Target, the Mob1-like protein of Giardia: MPAAKTRTIKVTKTDKGGLQELTVEELKDLFQDFIPGDIMDSVTLPPGEDLNEWLAVNVYEFFESIQLIYSTCEKVCNEKAITCVEMNAGENCKYLWQDGRVYKKPTPVTAPMYITLLFQWVQGQLEDEAIFPTSPTTPLPKEFPKIVRNIFRRLFRVYAHIFMCHYGTLVEKNIAQTFNTCLKHFLLFVREFQLIEANELEPLRIILDKI

Starting binder, a nanobody: EVQLVESGGGLVQPGGSLRLSCAASGFTFSSYFMYWVRQAPGKGLEWVATIDIYSNLMYYVDSVKGRFTISRDNAKKSLYLQMNSLRAEDTAVYYCARRAPSRRGREVIGGRFFYRGQGTLVTVSS

Structure prediction before any mutation:
């Protein structure tokens, strides 16, 4: 079925300083326009490849992708936007930051601060020689699968925040199809390798049957 | 075995254009992001451009934005770099690259491992 032309979406602002651009049902209906192709060809473990090495490659690539996507939303994801005064994936899902360093207890922070800290944390994991060795003869650590799951769980929160809170911006910038495809790829990868538990995927439950 | 073979380099005047090609074999091309990196004479490797698996996201180092275009053809297992408005500072050996796990790749940029080919030389000189 050919993709329908992207229609213009009228967004109604919440008068009390809320920027709820789209309802949950509208978001569900909009998550359907993808770049053509069978994404599973890019998800399944390639023949002859080691699972942990496949996961390692994909951590880098998903991290690069989500940083680029979020950059398109940086101007609207700020402390003045009511949907961004706390990190969230919609009004029923708030996220608290904890990193065992400066933030030893779960701490509410703004969405842009949360995402900044999250990207710094992921970068730190990728630069840690004990996790991602630079020597070609050094094996990946025994705990590598657990570390990868923690990275994917956190990256999911960025996708979920953008989907629930910034989809209208993606439409205005004519990149909604691009984001839908990236999100579908991420979710199929997570499903294939069981990287995120079902209860943590709850904020995006409405689209899980569409992938 | 992963093989990447670059072609299309040459001598060109400033303001000119070149199109680089890369033929890939020995891996599932459509499963991986692809990269162009370059090495100017006497310098280290510099990332130039990235393309995702479906030509959905393409991004570039600031110095080439608006002048270079990365593209791929998954059916032909081929990667391309269209280079327009070339400048003397674009003179380099250009490499097609795919990310690799630490145990099976060669170091390319910042301690991260990539498979790459032998490269193709681009010289921009008046």
């Amino acid at each position: 079925m050919p993709a329908a032309k992207t229609r213009t979406i009228k967004v109604t602002k919440t008068d009390k300083g809320g920027l709820q651009e789209l309802t949950v049902e509208e978001l569900k209906d909009l998550f359907q326009d993808f770049i053509p192709g069978d994404i599973m060809d890019s998800v399944t473990l390639p023949p002859g490849e080691d699972l942990n090495e496949w996961l390692a490659v994909n951590v880098y690539e998903f991290f690069e992708s989500i940083q680029l996507i979020y950059s398109t939303c940086e101007k609207v994801c700020n402390e003045k936007a009511i949907t961004c005064v706390e990190m969230n994936a919609g009004e029923n899902c708030k996220y608290l930051w904890q990193d065992g360093r400066v933030y030893k207890k779960p701490t509410p922070v703004t969405a842009p601060m949360y995402i900044t800290l999250l990207f710094q944390w992921v970068q730190g994991q990728l630069e840690d020689e004990a996790i991602f060795p630079t020597s070609p003869t050094t094996p990946l650590p025994k705990e590598f699968p657990k570390i990868v799951r923690n990275i994917f769980r956190r990256l999911f929160r960025v996708y979920a925040h953008i989907f629930m809170c910034h989809y209208g911006t993606l439409v205005e910038k004519n990149i909604a199809q691009t984001f839908n495809t990236c999100l579908k790829h991420f979710l199929l990868f997570v499903r294939e390798f069981q990287l995120i538990e079902a209860n943590e995927l709850e904020p995006l439950r409405i689209i899980l049957d569409k992938i | 075995e992963v093989q990447l073979v670059e072609s299309g380099g040459g001598l060109v005047q400033p303001g000119g254009s070149l199109r680089l090609s890369c033929a890939a074999s020995g891996f599932t091309f459509s499963s991986y992001f692809m990269y162009w990196v370059r090495q100017a004479p006497g310098k280290g490797l510099e990332w130039v451009a990235t393309i995702d698996i479906y030509s959905n996201l393409m991004y570039y180092v600031d110095s080439v934005k608006g002048r270079f275009t990365i593209s791929r053809d998954n059916a032909k297992k081929s990667l391309y770099l269209q280079m327009n408005s070339l400048r003397a500072e674009d003179t380099a050996v250009y490499y097609c690259a795919r990310r690799a796990p630490s145990r099976r790749g060669r170091e390319v940029i910042g301690g991260r491992f990539f498979y790459r080919g032998q490269g193709t030389l681009v010289t921009v000189s008046s």

The site centred on an acidic stretch of the target (E49, E53, E61, E64). On one side lay a largely nonpolar patch (L68, I69, T178, C182), and on the other a loop running from P133 to L140. Residues are numbered sequentially along each chain, not by an antibody scheme. All structures and binding effects described here were computed rather than measured.

## Round 1: P101T

P101T was predicted to be favorable for binding. In CDR3, proline had rested against target E53 and V57. Threonine kept E53, touched W54 and hydrogen-bonded to E49, suggesting that a small hydroxyl donor suited this acidic corner. The variant became the template, the best design so far and the basis for further swaps.

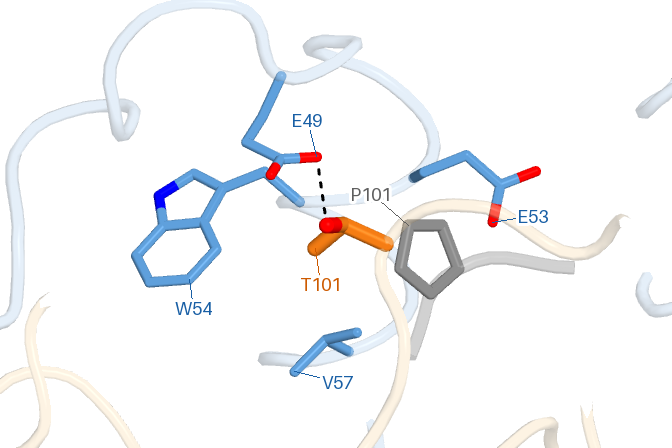
P101T near target E49, E53, W54 and V57, with the old side chain overlaid in gray, the new in orange and the target in blue. Here and below, any dashes link polar atoms that lie close in one sampled model; the description keeps to bonds found in a majority of the models.

## Round 2: L57W

After L57W, the binder showed a large loss in predicted affinity relative to the template. This CDR2 leucine had nestled among target S65, L68, I69, T178 and C182. With tryptophan, no reliable binding arrangement emerged, perhaps because the indole was too bulky.

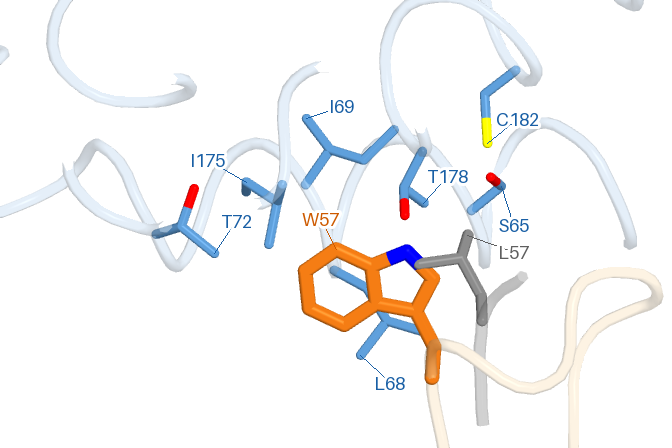
L57W among target S65, L68, I69, T178 and C182.

## Round 3: Y32V+L57Y

With Y32V+L57Y, modelled binding deteriorated sharply against the template. The swaps replaced a CDR1 ring lying against target W54 and again put an aromatic at binder position 57. The complex could not be placed with confidence, and either swap might have been responsible.

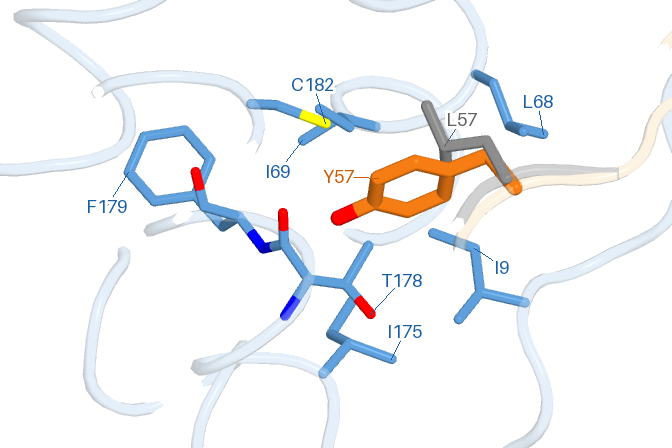
L57Y, laid onto the earlier pose, near target L68, I69, T178 and C182.

## Round 4: T101M+G111Y

T101M+G111Y was estimated to diminish binding greatly. Methionine reached target E53, A56 and F132 but gave up threonine's hydrogen bond to E49. Also in CDR3, G111's backbone bond to target Y60 disappeared, and the tyrosine only grazed Q123 and T134. Added bulk apparently did not repay the lost polar contacts.

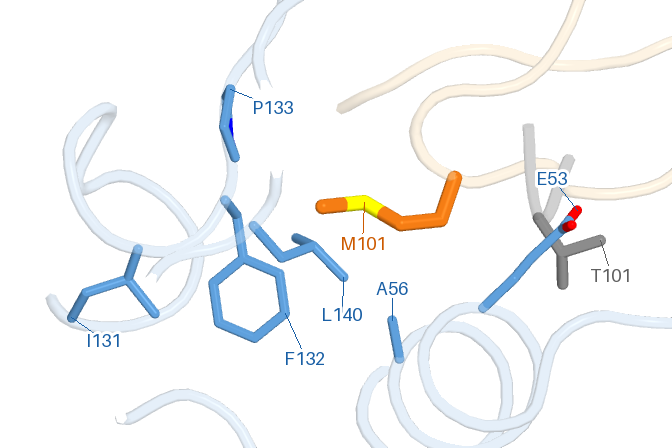
T101M near target E53, A56 and F132, with the old binder overlaid.

## Round 5: Y32T+Y35F+Y54S+R99D

The predicted effect of Y32T+Y35F+Y54S+R99D was strongly unfavorable, and no dependable complex emerged. In the template, binder Y32 and Y54 had leaned on target W54 and I39, respectively, while Y35 and R99 both bonded to target E61 and E64. Shrinking two rings, deleting a hydroxyl and reversing a charge beside glutamates could each have contributed.

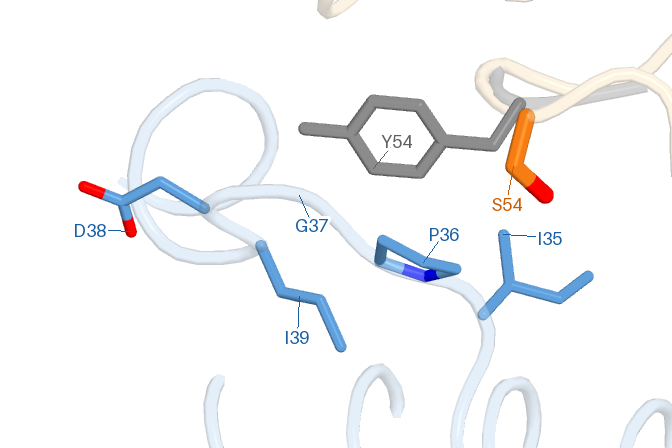
Y54S, laid onto the earlier pose, near target G37, D38 and I39.

## Round 6: Y35H

After Y35H, computed affinity fell below the template's. The tyrosine had hydrogen-bonded to target E61 and E64, whereas histidine scarcely reached E61. Although histidine can also donate hydrogen bonds, it was probably too short here.

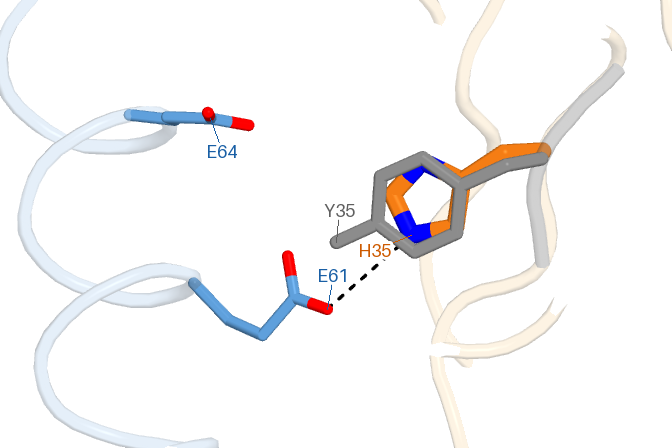
Y35H beside target E61 and E64.

## Round 7: L57T

With L57T, predicted binding deteriorated severely. Replacing leucine, which had contacted the target patch around I69 and C182, with a smaller polar residue left the binder's placement uncertain. Together with the aromatic variants, this suggested a need for both leucine's size and its nonpolar character.

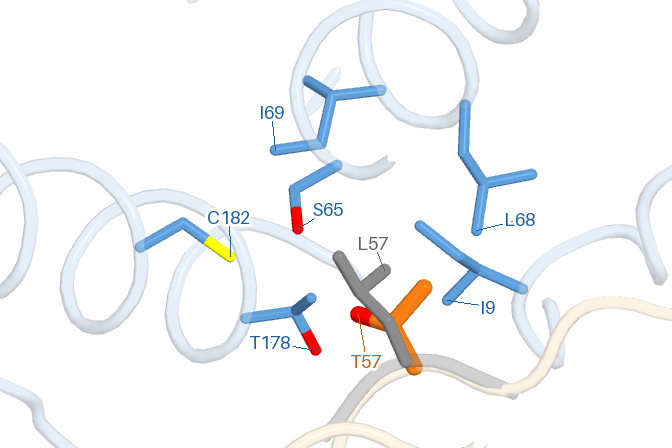
L57T, laid onto the earlier pose, near target S65, L68, I69 and C182.

## Round 8: S30M+Y32N

S30M+Y32N was estimated to weaken binding greatly. In CDR1, S30 had only brushed target D41 and S42, while Y32 lay against target W54. The variant gave no trustworthy arrangement. Losing the aromatic contact was a plausible cause, but the methionine's effect could not be separated from it.

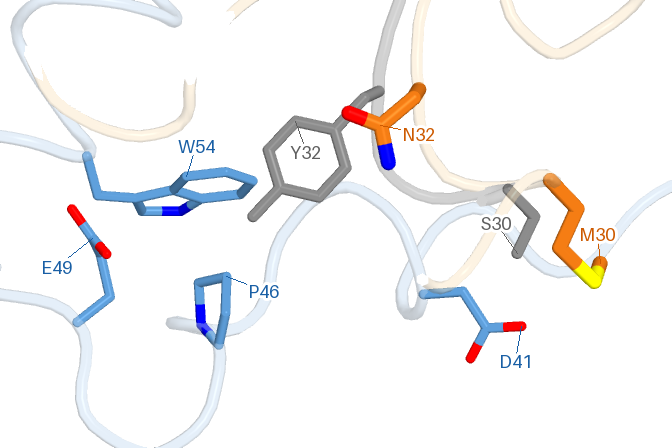
S30M+Y32N near target D41, P46, E49 and W54.

## Round 9: F33D+M58I+T101P+S102R

F33D+M58I+T101P+S102R was predicted to be highly unfavorable. Binder R102 gained a salt bridge to target E53 and hydrogen bonds to the loop backbone, and I58 made a backbone bond to target T8. However, P101 lost the hydrogen bond to target E49, and D33 set a negative charge beside target E61. These costs may have outweighed the gains.

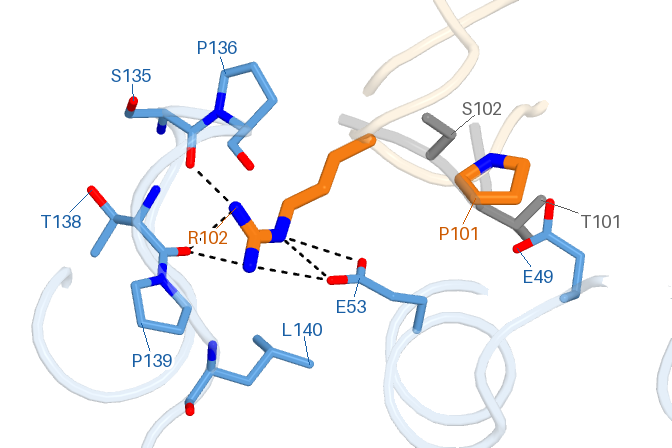
S102R and T101P near target E49, E53, S135, P136 and T138.

## Round 10: Y32R+N56E

After Y32R+N56E, the binder lost predicted affinity relative to the template. Arginine still lay against target W54. In CDR2, glutamate kept asparagine's hydrogen bond to the target T178 side chain but lost the one to its backbone, possibly because a carboxylate lacks the amide's donor. Nearby, binder Y54 lost its bond to target D38.

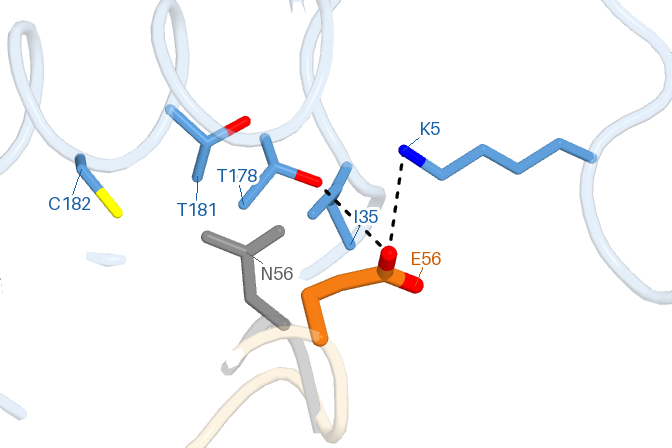
N56E near target I35, T178 and T181.

## Round 11: I53H+N56A

With I53H+N56A, modelled binding improved. Binder position 53 exchanged contact with target S42 for H185, while alanine stayed against target T178 without asparagine's hydrogen bonds. Those bonds thus seemed dispensable, and CDR2 may simply have fitted better, though neither swap could be credited alone. Both joined P101T in the template.

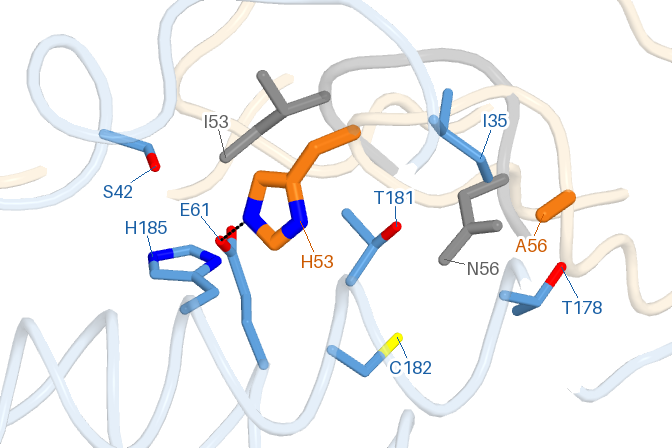
I53H+N56A near target S42, T178, T181 and H185.

## Round 12: S31G+S102R

S31G+S102R was estimated to diminish binding. Where S102 had lacked a steady partner, arginine paired with target E53 and bonded to the backbone of S135 and T138. Glycine, however, gave up S31's hydrogen bond to the target D41 backbone, and binder Y35 and R99 lost their bonds to target E64.

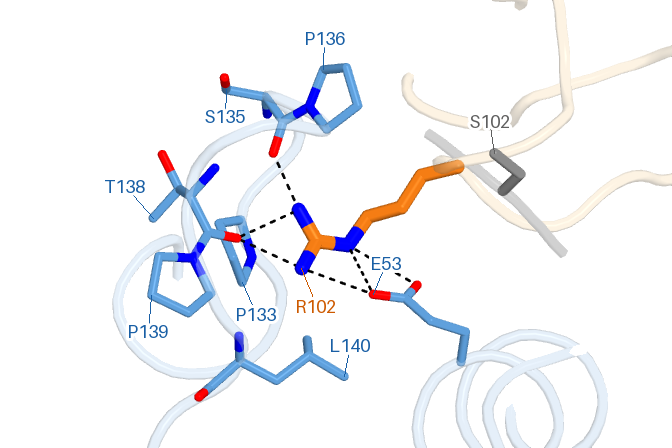
S102R near target E53, S135, P136, T138 and L140.

## Round 13: S31G+F33N+Y54A+S102R

The computed effect of S31G+F33N+Y54A+S102R was favorable. Binder G31 and R102 behaved as in round 12, and the same bonds to target E64 were lost. N33 stayed against target E61. A54 surrendered tyrosine's contacts with target I39 and H185, but neighboring binder H53 now touched the former and hydrogen-bonded to the latter.

Because only F33N+Y54A distinguished this variant from the previous one, that pair accounted for the reversal in this background, perhaps by making room around H53. All four swaps entered the template.

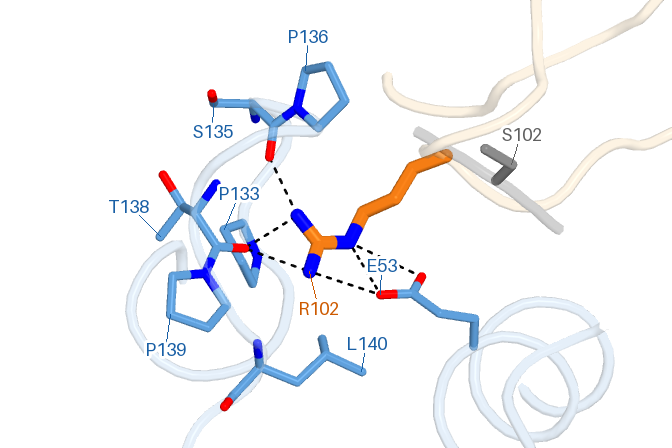
S102R with target E53, S135, P136, T138 and L140.

## Round 14: H53I+A54Y+A56D+R102G

After H53I+A54Y+A56D+R102G, predicted affinity fell far below the template's, with no reliable complex to inspect. The swaps removed side chains bonded to target H185, E53 and the loop, restored a bulky ring, and put a charge where alanine had met target T178 and T181. Their separate costs remained unknown.

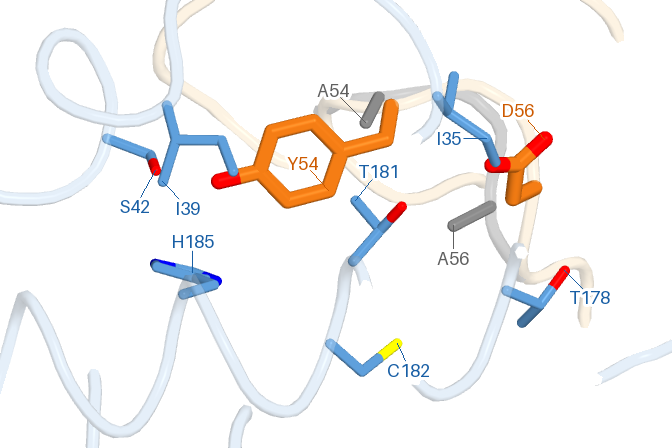
A56D and A54Y, laid onto the earlier pose, near target I35, T178, T181 and H185.

## Round 15: G31S+N33Y

With G31S+N33Y, expected binding deteriorated. Serine recovered its bond to the target D41 backbone and tyrosine added one to target S65, but the binder shifted. Its R99 lost the salt bridge to target E61, and its T101 the bond to target E49. The larger ring may have forced this movement.

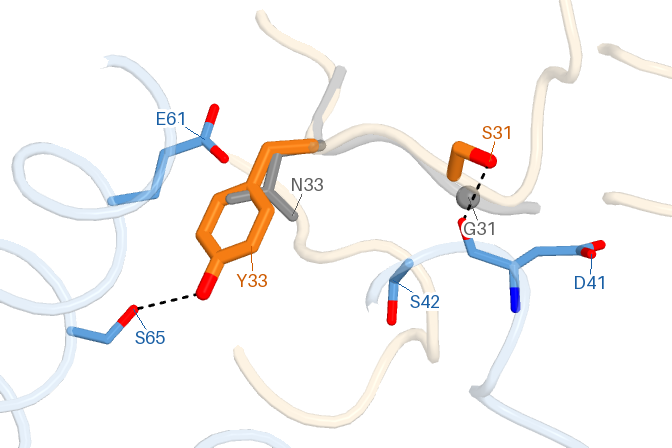
G31S+N33Y near target D41, S42, E61 and S65.

## Round 16: H53I+R104E

H53I+R104E was estimated to leave binding about unchanged, and the template was retained. Isoleucine touched target I39, S42 and H185 as histidine had, without the hydrogen bond. In CDR3, glutamate abandoned arginine's bonds to target G48 and E49. The contacts did not readily explain this tolerance, though new contacts by binder S30 and R99 may have compensated.

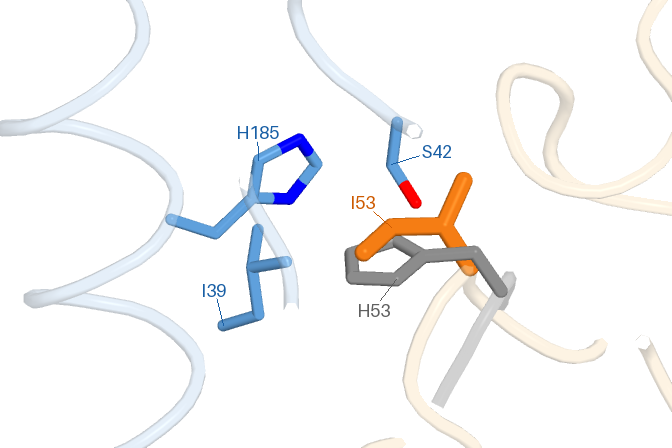
H53I beside target I39, S42 and H185.

## What the target favored

The best design came from round 13. It carried S31G+F33N+I53H+Y54A+N56A+P101T+S102R and was predicted to bind far better than the start, with a confidently modelled interface.

Final sequence: EVQLVESGGGLVQPGGSLRLSCAASGFTFSGYNMYWVRQAPGKGLEWVATIDHASALMYYVDSVKGRFTISRDNAKKSLYLQMNSLRAEDTAVYYCARRATRRRGREVIGGRFFYRGQGTLVTVSS

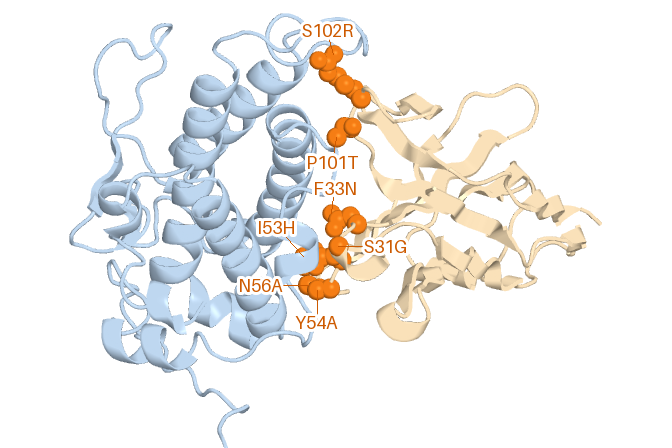
The final complex, with the target pale blue, the binder pale orange and side chains changed from the start as orange spheres.

The clearest predictions, from single swaps, favored leucine at binder position 57 for the nonpolar patch, tyrosine at 35 to reach target E61, and threonine at 101 for target E49. Combined swaps supported compact residues at binder positions 33, 54 and 56, with histidine or possibly isoleucine at 53. The best design also kept Y32 against target W54 and paired R99, R102 and R112 with target E61, E53 and E64, respectively, while binder R104 appeared replaceable.

The predictions disfavored aromatic or small polar residues at binder position 57 and histidine at 35. Less certainly, they argued against replacing Y32 or placing acids at 33, 56 and 99. Overall, they favored a binder that offered donors and positive charge to the acidic stretch without crowding the neighboring surface.